# Side-chain changes in a minibinder for Caulobacter FliM

The target is the flagellar motor switch protein FliM from Caulobacter vibrioides: MADELDDQAAMAQWASENPPGGGEGVNEFGDFSGGMGGWDDGGGDGASERILNQDEIDSLLGFDLSGDGSDDRTGIRAIINSALVSYERLPMLEIVFDRLVRLMTTSLRNFTSDNVEVSLDNISSIRFGDYLNSIPLPAILAVFRAEELDNYGLLTVDSNLIYSIVDVLLGGRRGTAAMRIEGRPYTTIERVLVQRMIEVVLHDLKSAFEPLHPVSFSLDRLETNPRFAAIARPANAAILVKLRIDMEDRGGRIELLLPYATLEPIRKMLLQQFMGEKFGRDNIWEGHLATELWTTQMEVRAVLDEQQVPLSRVLNMQVGDTLMLNATPDSLVELRAGAIPLTRGRMGRRNHSIAVRAEAPLTPAAKKAVQKLK

The starting design is a helical minibinder of 94 residues: SDEELEEIKQRVSELRDKIEQLKERLEEAGDPELLRKLEEEIWELLLEVWKLWNEIFFLEEGDPEELDKLAEELEELEEEIRKLFYEVQEMRFG

In silico complex, binder last:
């Protein structure tokens, strides 16, 4: 406990000397903040919408093979692709962050015992270096690890939120709110409280991702200097999520940054465009579970006819006897799984085999059975 | 206020008992589903420790020495809970 006071004093003092938004440290991040502007200050894009085609890029690189999309992020091609970064819409991420906001509202109300409202301000794409240069100091940056994705993200807490959380937790009902002093280092207790809030948010993030893909988020370290929060190359693109935390007469912001490289292992799941009309109020849980069940094999029977016959007739049945079916060659055949009728279909031939073509939608009984398996 | 302090003491004692029960269940757990459930239970205990720790700061009156002892016990419980949480994570993810 006492040793952490010295660390906090150094952290706050160091942050005040290296503000990303306007201090003397801006020159140290010049290359990182310069993205498109760093070598393209000529700004000729106003005169022409020049889109570099892949043939021009390949010519410059001497016929580099560009068939693998994951490999085109290296060399000159990676620089050009990063310079053309725009928000790639990841529809499932928007659903995840909507869920995160609701979870955080509940858990932060519980954490603070106060009236808290969390809202999503913005989801955008940004270069990592530009983000680090944009952070208003003082702030706390949490480096966290996405364990199953084997990569990192950032969570930034602005100074207003830091003091709001401290005031609520230490001062109770606003009676001891005289702790806000500009420029001072955070105390050990203040750092502990902010770390606890961050861990609550990371746990909510885990819960928000769980229907899509289980991802655990663990806190790796806290930083106050953006230079020590370099989890990606400055030119690398990342998703930036801005969250607003409102408390009665206070609050602040949390920003979540996820490099695209961190999301790459689940990018295909994030790109899925399940239409809101199909999965409007549907739970992502149901979609995830249904996908696993769809890969399960089950026995399907094609039933031509069912008849009740006297038992004596069955027991006296001999080779050569004829049993008349109540069906014709054009009759529809019922497809069943166990006792559950699935659909009806028309018999036919395919590749010298008998086949049944489904001619009707699934029965209500089949739809009900699938819902029960969910 | 004395009643509030005694309630907090009782909840701290109950917390310690729950932690010991979780340690025993963790020793017997090998099922991935049980490990997930244990992880969530451990998380809930961590939230309760933080809540009790904050409640001590809201007590306006009370024996300072007893409050200091309770805060120290809660800090020890938090450390134990975090070790359990790490242990469950390692068992789940290797």

The site centers on a FliM helix that presents nonpolar Ile189, Leu193 and Val200 among Arg196, Glu199, His203 and Lys206. Leu169 and Leu170 lie toward one end, and Glu147 and Glu148 toward the other. The binder meets this surface with its second and third helices.

All structures and outcomes here are computed rather than measured, with each shift in binding reflecting how a structure prediction model rates the variant's interface. Each variant is made from and compared with the reference, the best design so far, which at first is the starting design.

1. What happens when W43H, W53Y and R82Y are made together? On binder helix 2, Trp43 rests against FliM Glu199, Val200 and His203, and Trp53 against FliM Arg196, while Arg82 on helix 3 forms a salt bridge with FliM Glu199. The combination is computed to be strongly unfavorable and is set aside. The model cannot place this binder reliably. Shrinking two broad rings and removing a charge pair may cost too much contact, though the effects cannot be separated.

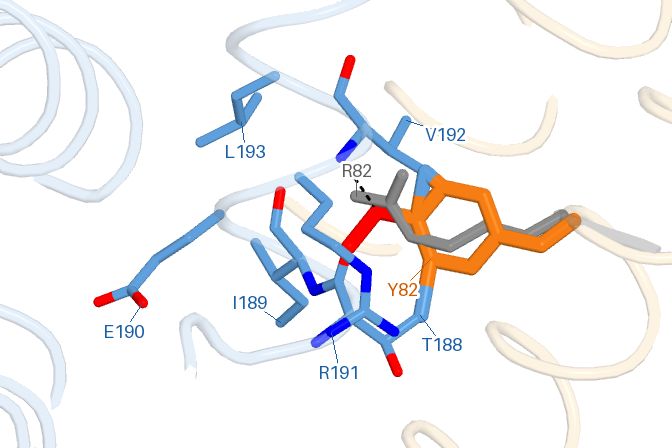
R82Y is shown near FliM Ile189, Val192 and Leu193, with the reference overlaid on the variant's pose, the old side chain gray, the new one orange and target residues blue. Only one of the repeated predictions is pictured each time, with dashes for its possible hydrogen bonds; only those that persist from model to model count as bonds in the text.

2. How does the binder fare with E40T, W43L and I56M, all on helix 2? Glu40 hydrogen-bonds to FliM His203 and pairs with Lys206, Trp43 covers the patch around FliM Val200, and Ile56 has no consistent partner. The modelled interface deteriorates sharply, so the reference stands. No dependable arrangement emerges. Leucine keeps position 43 nonpolar but may be too small to replace an indole, and threonine gives up the charge at position 40.

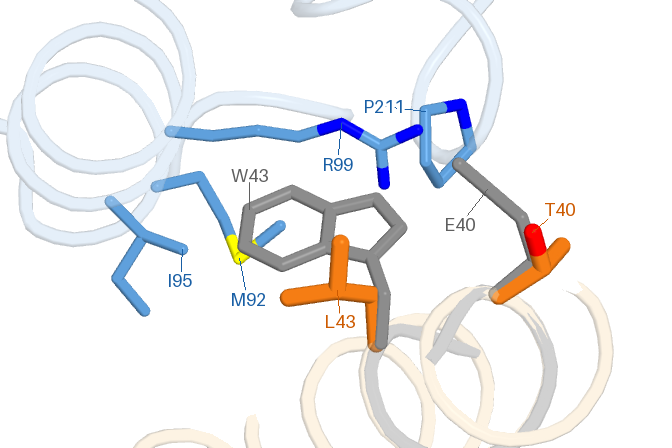
W43L and E40T appear with FliM Met92, Ile95, Arg99 and Pro211, the reference overlaid on the variant's pose.

3. What do N54I, I56L and E75Q do? Asn54 on binder helix 2 only grazes FliM Leu169, Leu193 and Arg196, and neither Ile56 nor Glu75 on helix 3 keeps contact with the target. The variant is favored by the calculation and becomes the reference. Ile54 settles against FliM Leu169, and binder Phe58 gains contact with FliM Arg173, while Leu56 and Gln75 stay uninvolved. A branched hydrocarbon probably suits this leucine patch better than a polar amide, although N54I is not tested alone.

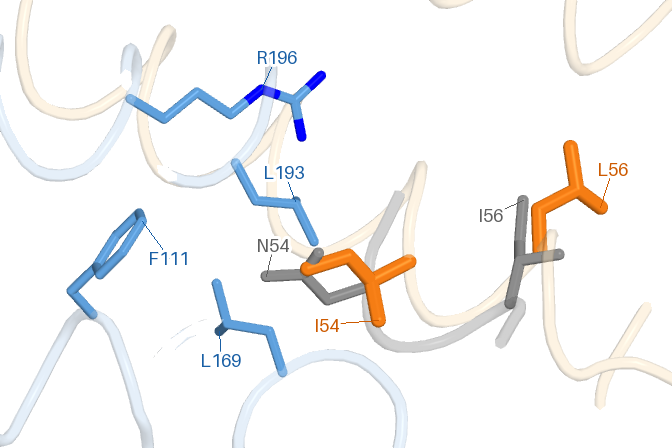
N54I and I56L are shown with FliM Phe111, Leu169, Leu193 and Arg196.

4. What follows from W43T with Q89R? Trp43 lies across FliM Glu199, Val200 and His203, whereas Gln89 on binder helix 3 just brushes FliM Ser216. The calculation strongly disfavors the pair, and neither change is kept. The binder's position becomes uncertain. Threonine offers far less surface than tryptophan, and Arg89 may bring positive charge too close to FliM Lys206.

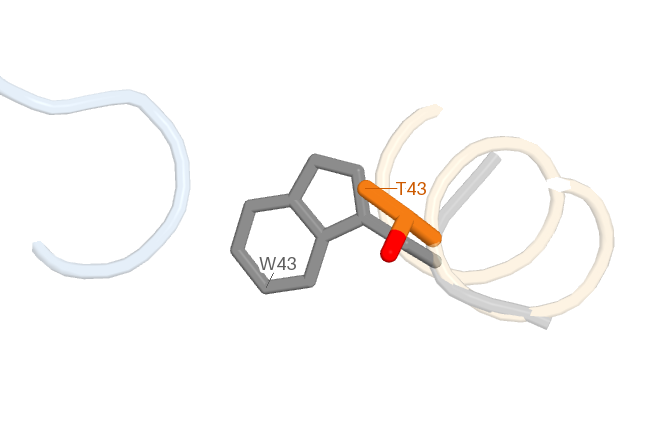
W43T is shown with the reference overlaid on the variant's pose and no FliM residue near enough to draw.

5. How do Q89E and F93R affect the end of helix 3? Gln89 lightly touches FliM Ser216, and Phe93 leans on FliM Glu148, Pro214 and Ser216. The modelled interface improves slightly, and both changes enter the reference. Glu89 forms a salt bridge with FliM Lys206, while Arg93 forms one with FliM Glu148 and hydrogen-bonds to Ser216. The binder also shifts, bringing its Trp53 against FliM Met11 and Ala15 and its Leu56 against FliM Trp14. Matching charges plausibly help, but so may these contacts near the target's N-terminus.

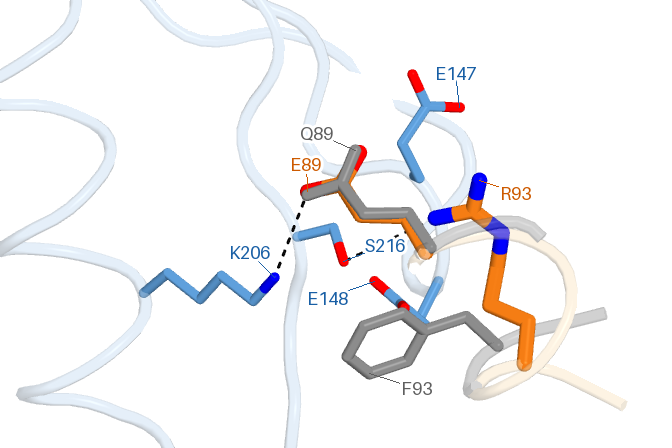
F93R and Q89E appear with FliM Glu147, Glu148, Lys206 and Ser216, the reference overlaid on the variant's pose.

6. What comes of introducing two glutamines, K51Q and Y86Q? Lys51 on binder helix 2 hydrogen-bonds to FliM Asn110, and Tyr86 on helix 3 has no lasting target contact. This variant is computed to be unfavorable and is dropped. Gln51 merely skims FliM Arg173. The binder moves, gaining contacts that include a salt bridge from its Arg36 to FliM Glu210, but Trp53 and Leu56 leave the target's N-terminal segment. Glutamine may be too short to keep the bond to Asn110, though an indirect effect of Y86Q is also possible.

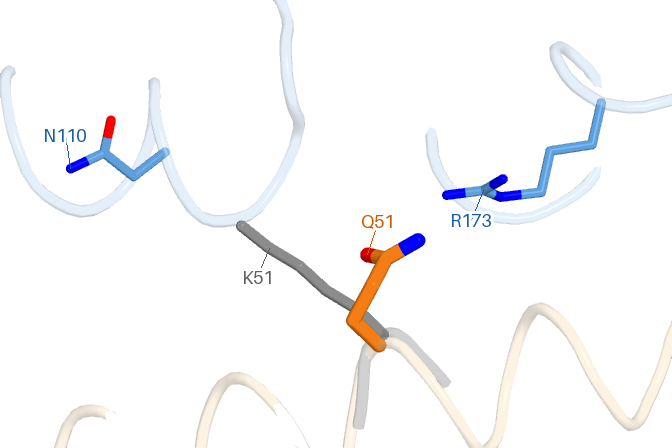
K51Q is shown with FliM Asn110 and Arg173.

7. What does F57W do on its own? In the current reference, Phe57 on binder helix 2 nestles against FliM Ala10, Met11 and Trp14. The change is strongly disfavored by the calculation, so phenylalanine stays. The model finds no trustworthy placement, leaving no new contacts to interpret. The larger indole may simply not fit the space available.

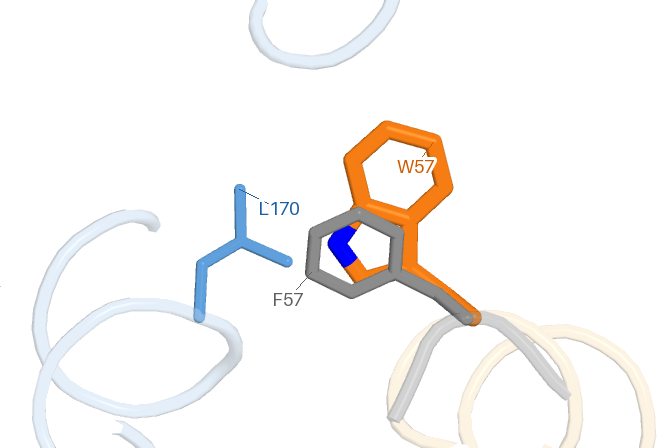
F57W appears beside FliM Leu170, with the reference overlaid on the variant's pose.

8. How does the design respond to A71D and R93F? Ala71 on binder helix 3 sits against FliM Trp14 and Asn18, and Arg93 engages FliM Glu148 and Ser216. The modelled interface deteriorates greatly, and the reference is unchanged. There is no reliable model of the complex. Aspartate may be a poor neighbor for the target's tryptophan, and restoring phenylalanine removes the charge that pairs with Glu148.

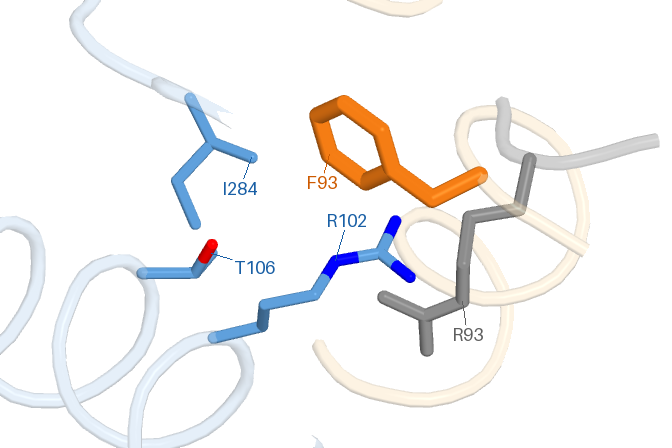
R93F is shown with FliM Arg102, Thr106 and Ile284, the reference overlaid on the variant's pose.

9. What if R93F comes with A71T instead? The same contacts are at stake, binder Ala71 with FliM Trp14 and Asn18, and binder Arg93 with FliM Glu148 and Ser216. This pair is also computed to be strongly unfavorable and is discarded. Placement is again uncertain, even without a charge at position 71. The shared loss of Arg93 is one suspect, but earlier references accommodate Phe93, so crowding from a side chain larger than alanine is another.

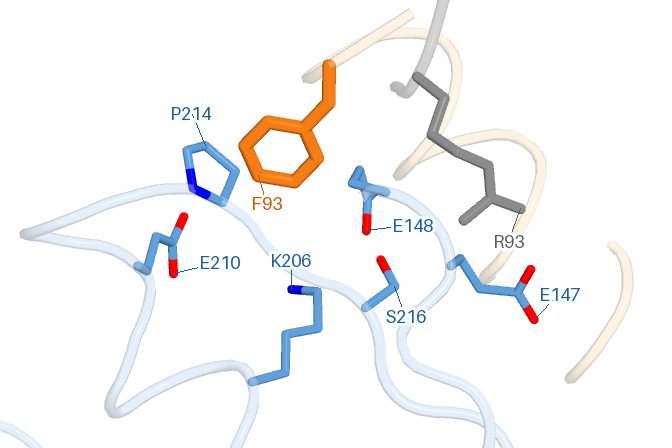
R93F appears with FliM Glu147, Glu148, Pro214 and Ser216 among the surrounding residues.

10. What is the effect of adding a hydroxyl through F57Y? Binder Phe57 contacts FliM Ala10, Met11 and Trp14. The calculation disfavors the change, though less than F57W, and it is not retained. In a shifted pose, Tyr57 lies against FliM Leu170 and Ile189 and binder Phe58 reaches FliM Leu169, while Trp53 and Leu56 lose the target's N-terminal segment. Together with the tryptophan result, this suggests that position 57 has little room for extra bulk.

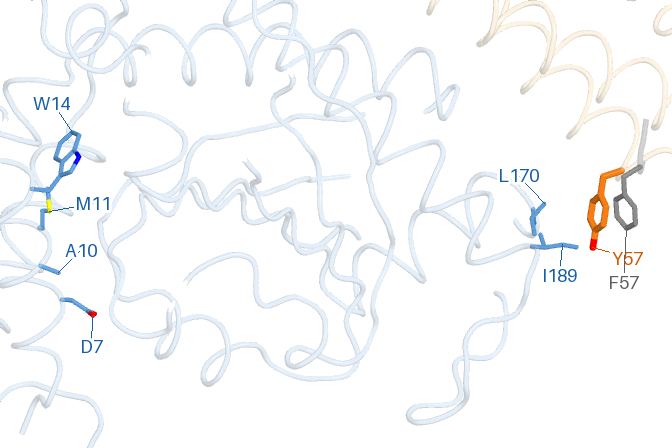
F57Y is shown with FliM Ala10, Met11, Trp14, Leu170 and Ile189.

11. How do the neighboring changes F57L and F58H play out? On binder helix 2, Phe57 meets FliM Ala10, Met11 and Trp14, and Phe58 rests on FliM Leu170. The pair is computed to be favorable, making this the new reference. Leu57 has only a glancing contact with Leu170, while His58 stays against it and hydrogen-bonds to the backbone of FliM Leu169. Binder Glu78 regains the salt bridge to FliM Arg196 seen in the starting design, although Trp53 loses FliM Met11 and Arg93 loses its bond to FliM Ser216. The backbone hydrogen bond, reduced bulk at position 57, or both may account for the gain.

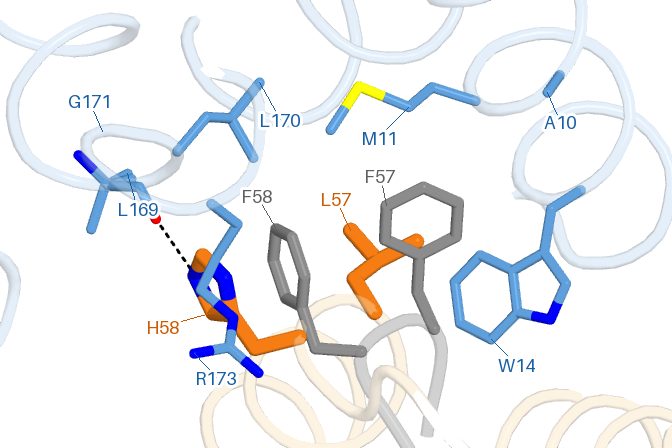
F58H and F57L appear with FliM Met11, Trp14, Leu169, Leu170 and Arg173.

12. What results from pairing W43T with R92Y? Binder Trp43 still covers FliM Glu199, Val200 and His203, and Arg92 on helix 3 pairs with FliM Glu210 while lying near the like charge of Lys206. The variant is heavily disfavored by the calculation, leaving the reference in place. The binder cannot be positioned with confidence. Losing the Glu210 salt bridge may contribute, but every variant so far that replaces Trp43 fares this way, which points to its ring without isolating it.

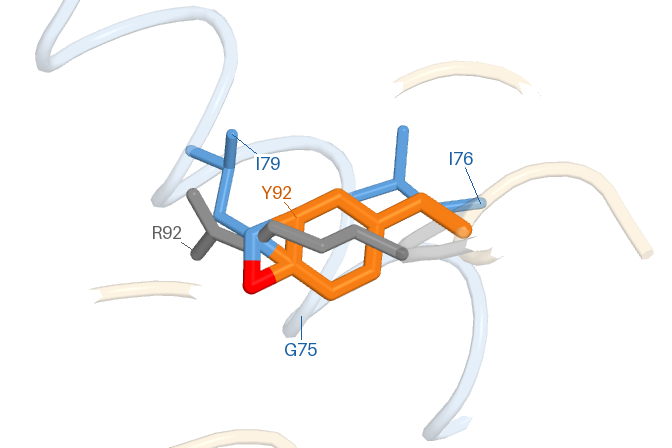
R92Y is shown with FliM Gly75, Ile76 and Ile79, the reference overlaid on the variant's pose.

13. What do Q75K and E78I do to helix 3? Gln75 has no regular target partner, whereas Glu78 forms a salt bridge with FliM Arg196. The modelled interface deteriorates severely, and neither change carries forward. The prediction gives no dependable pose. Removing an acid and adding a lysine one turn away makes this stretch more positive, which probably suits Arg196 poorly.

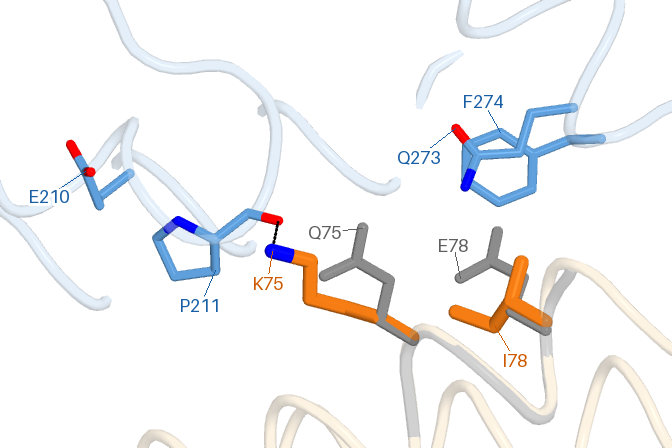
E78I and Q75K appear with FliM Glu210, Pro211, Gln273 and Phe274, the reference overlaid on the variant's pose.

14. How does the combination of E60S, Q75Y and E89Y compare? Glu60 in a binder loop and Gln75 make no persistent target contact, while Glu89 pairs with FliM Lys206 and hydrogen-bonds to Ser216. The set is computed to be unfavorable, so the reference holds. Ser60 and Tyr75 remain unengaged, and Tyr89 lies against FliM Glu147 and hydrogen-bonds to it. As the pose shifts, binder Trp50, Phe85 and Arg92 lose FliM Phe111, His203 and Glu210, respectively. Trading a charge pair for a bulky ring may be what displaces the binder.

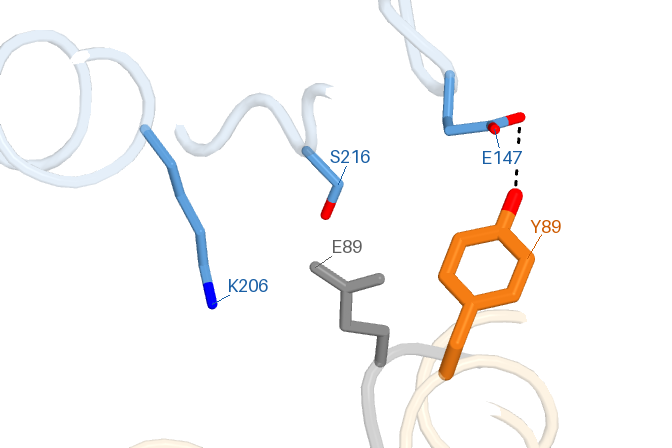
E89Y is shown with FliM Glu147, Lys206 and Ser216.

The best design overall is variant 11, which carries N54I, I56L, F57L, F58H, E75Q, Q89E and F93R: SDEELEEIKQRVSELRDKIEQLKERLEEAGDPELLRKLEEEIWELLLEVWKLWIELLHLEEGDPEELDKLAEELQELEEEIRKLFYEVEEMRRG

Its interface is predicted with confidence and is computed to be far more favorable than that of the starting design.

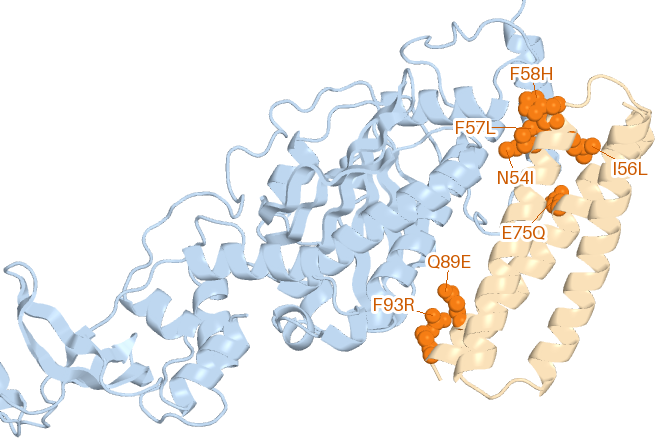
The whole final complex shows FliM in pale blue and the binder in pale orange, with side chains that differ from the start as orange spheres.

Against this FliM site, the predictions favor a broad aromatic face on binder helix 2. Trp43 covers FliM Glu199, Val200 and His203, Trp50 meets FliM Phe111, Arg196 and Glu199, and Trp53 meets FliM Ile189 and Arg196. Of these, Trp43 has the most support, though it is never changed alone, and Trp50 is untested. Toward FliM Leu169 and Leu170, the favored combination is nonpolar Ile54, modestly sized Leu57 and hydrogen-bonding His58. Binder Glu40 and Lys51 add hydrogen bonds to FliM His203 and Asn110.

Around that face, the predictions favor complementary charges: binder Glu39 and Glu89 for FliM Lys206, Glu78 for FliM Arg196, and Arg82, Arg92 and Arg93 for FliM Glu199, Glu210 and Glu148, respectively. Single changes argue against tyrosine or tryptophan at position 57. Combined changes argue, less directly, against shrinking Trp43, enlarging Ala71, replacing Lys51 or removing the paired charges along helix 3.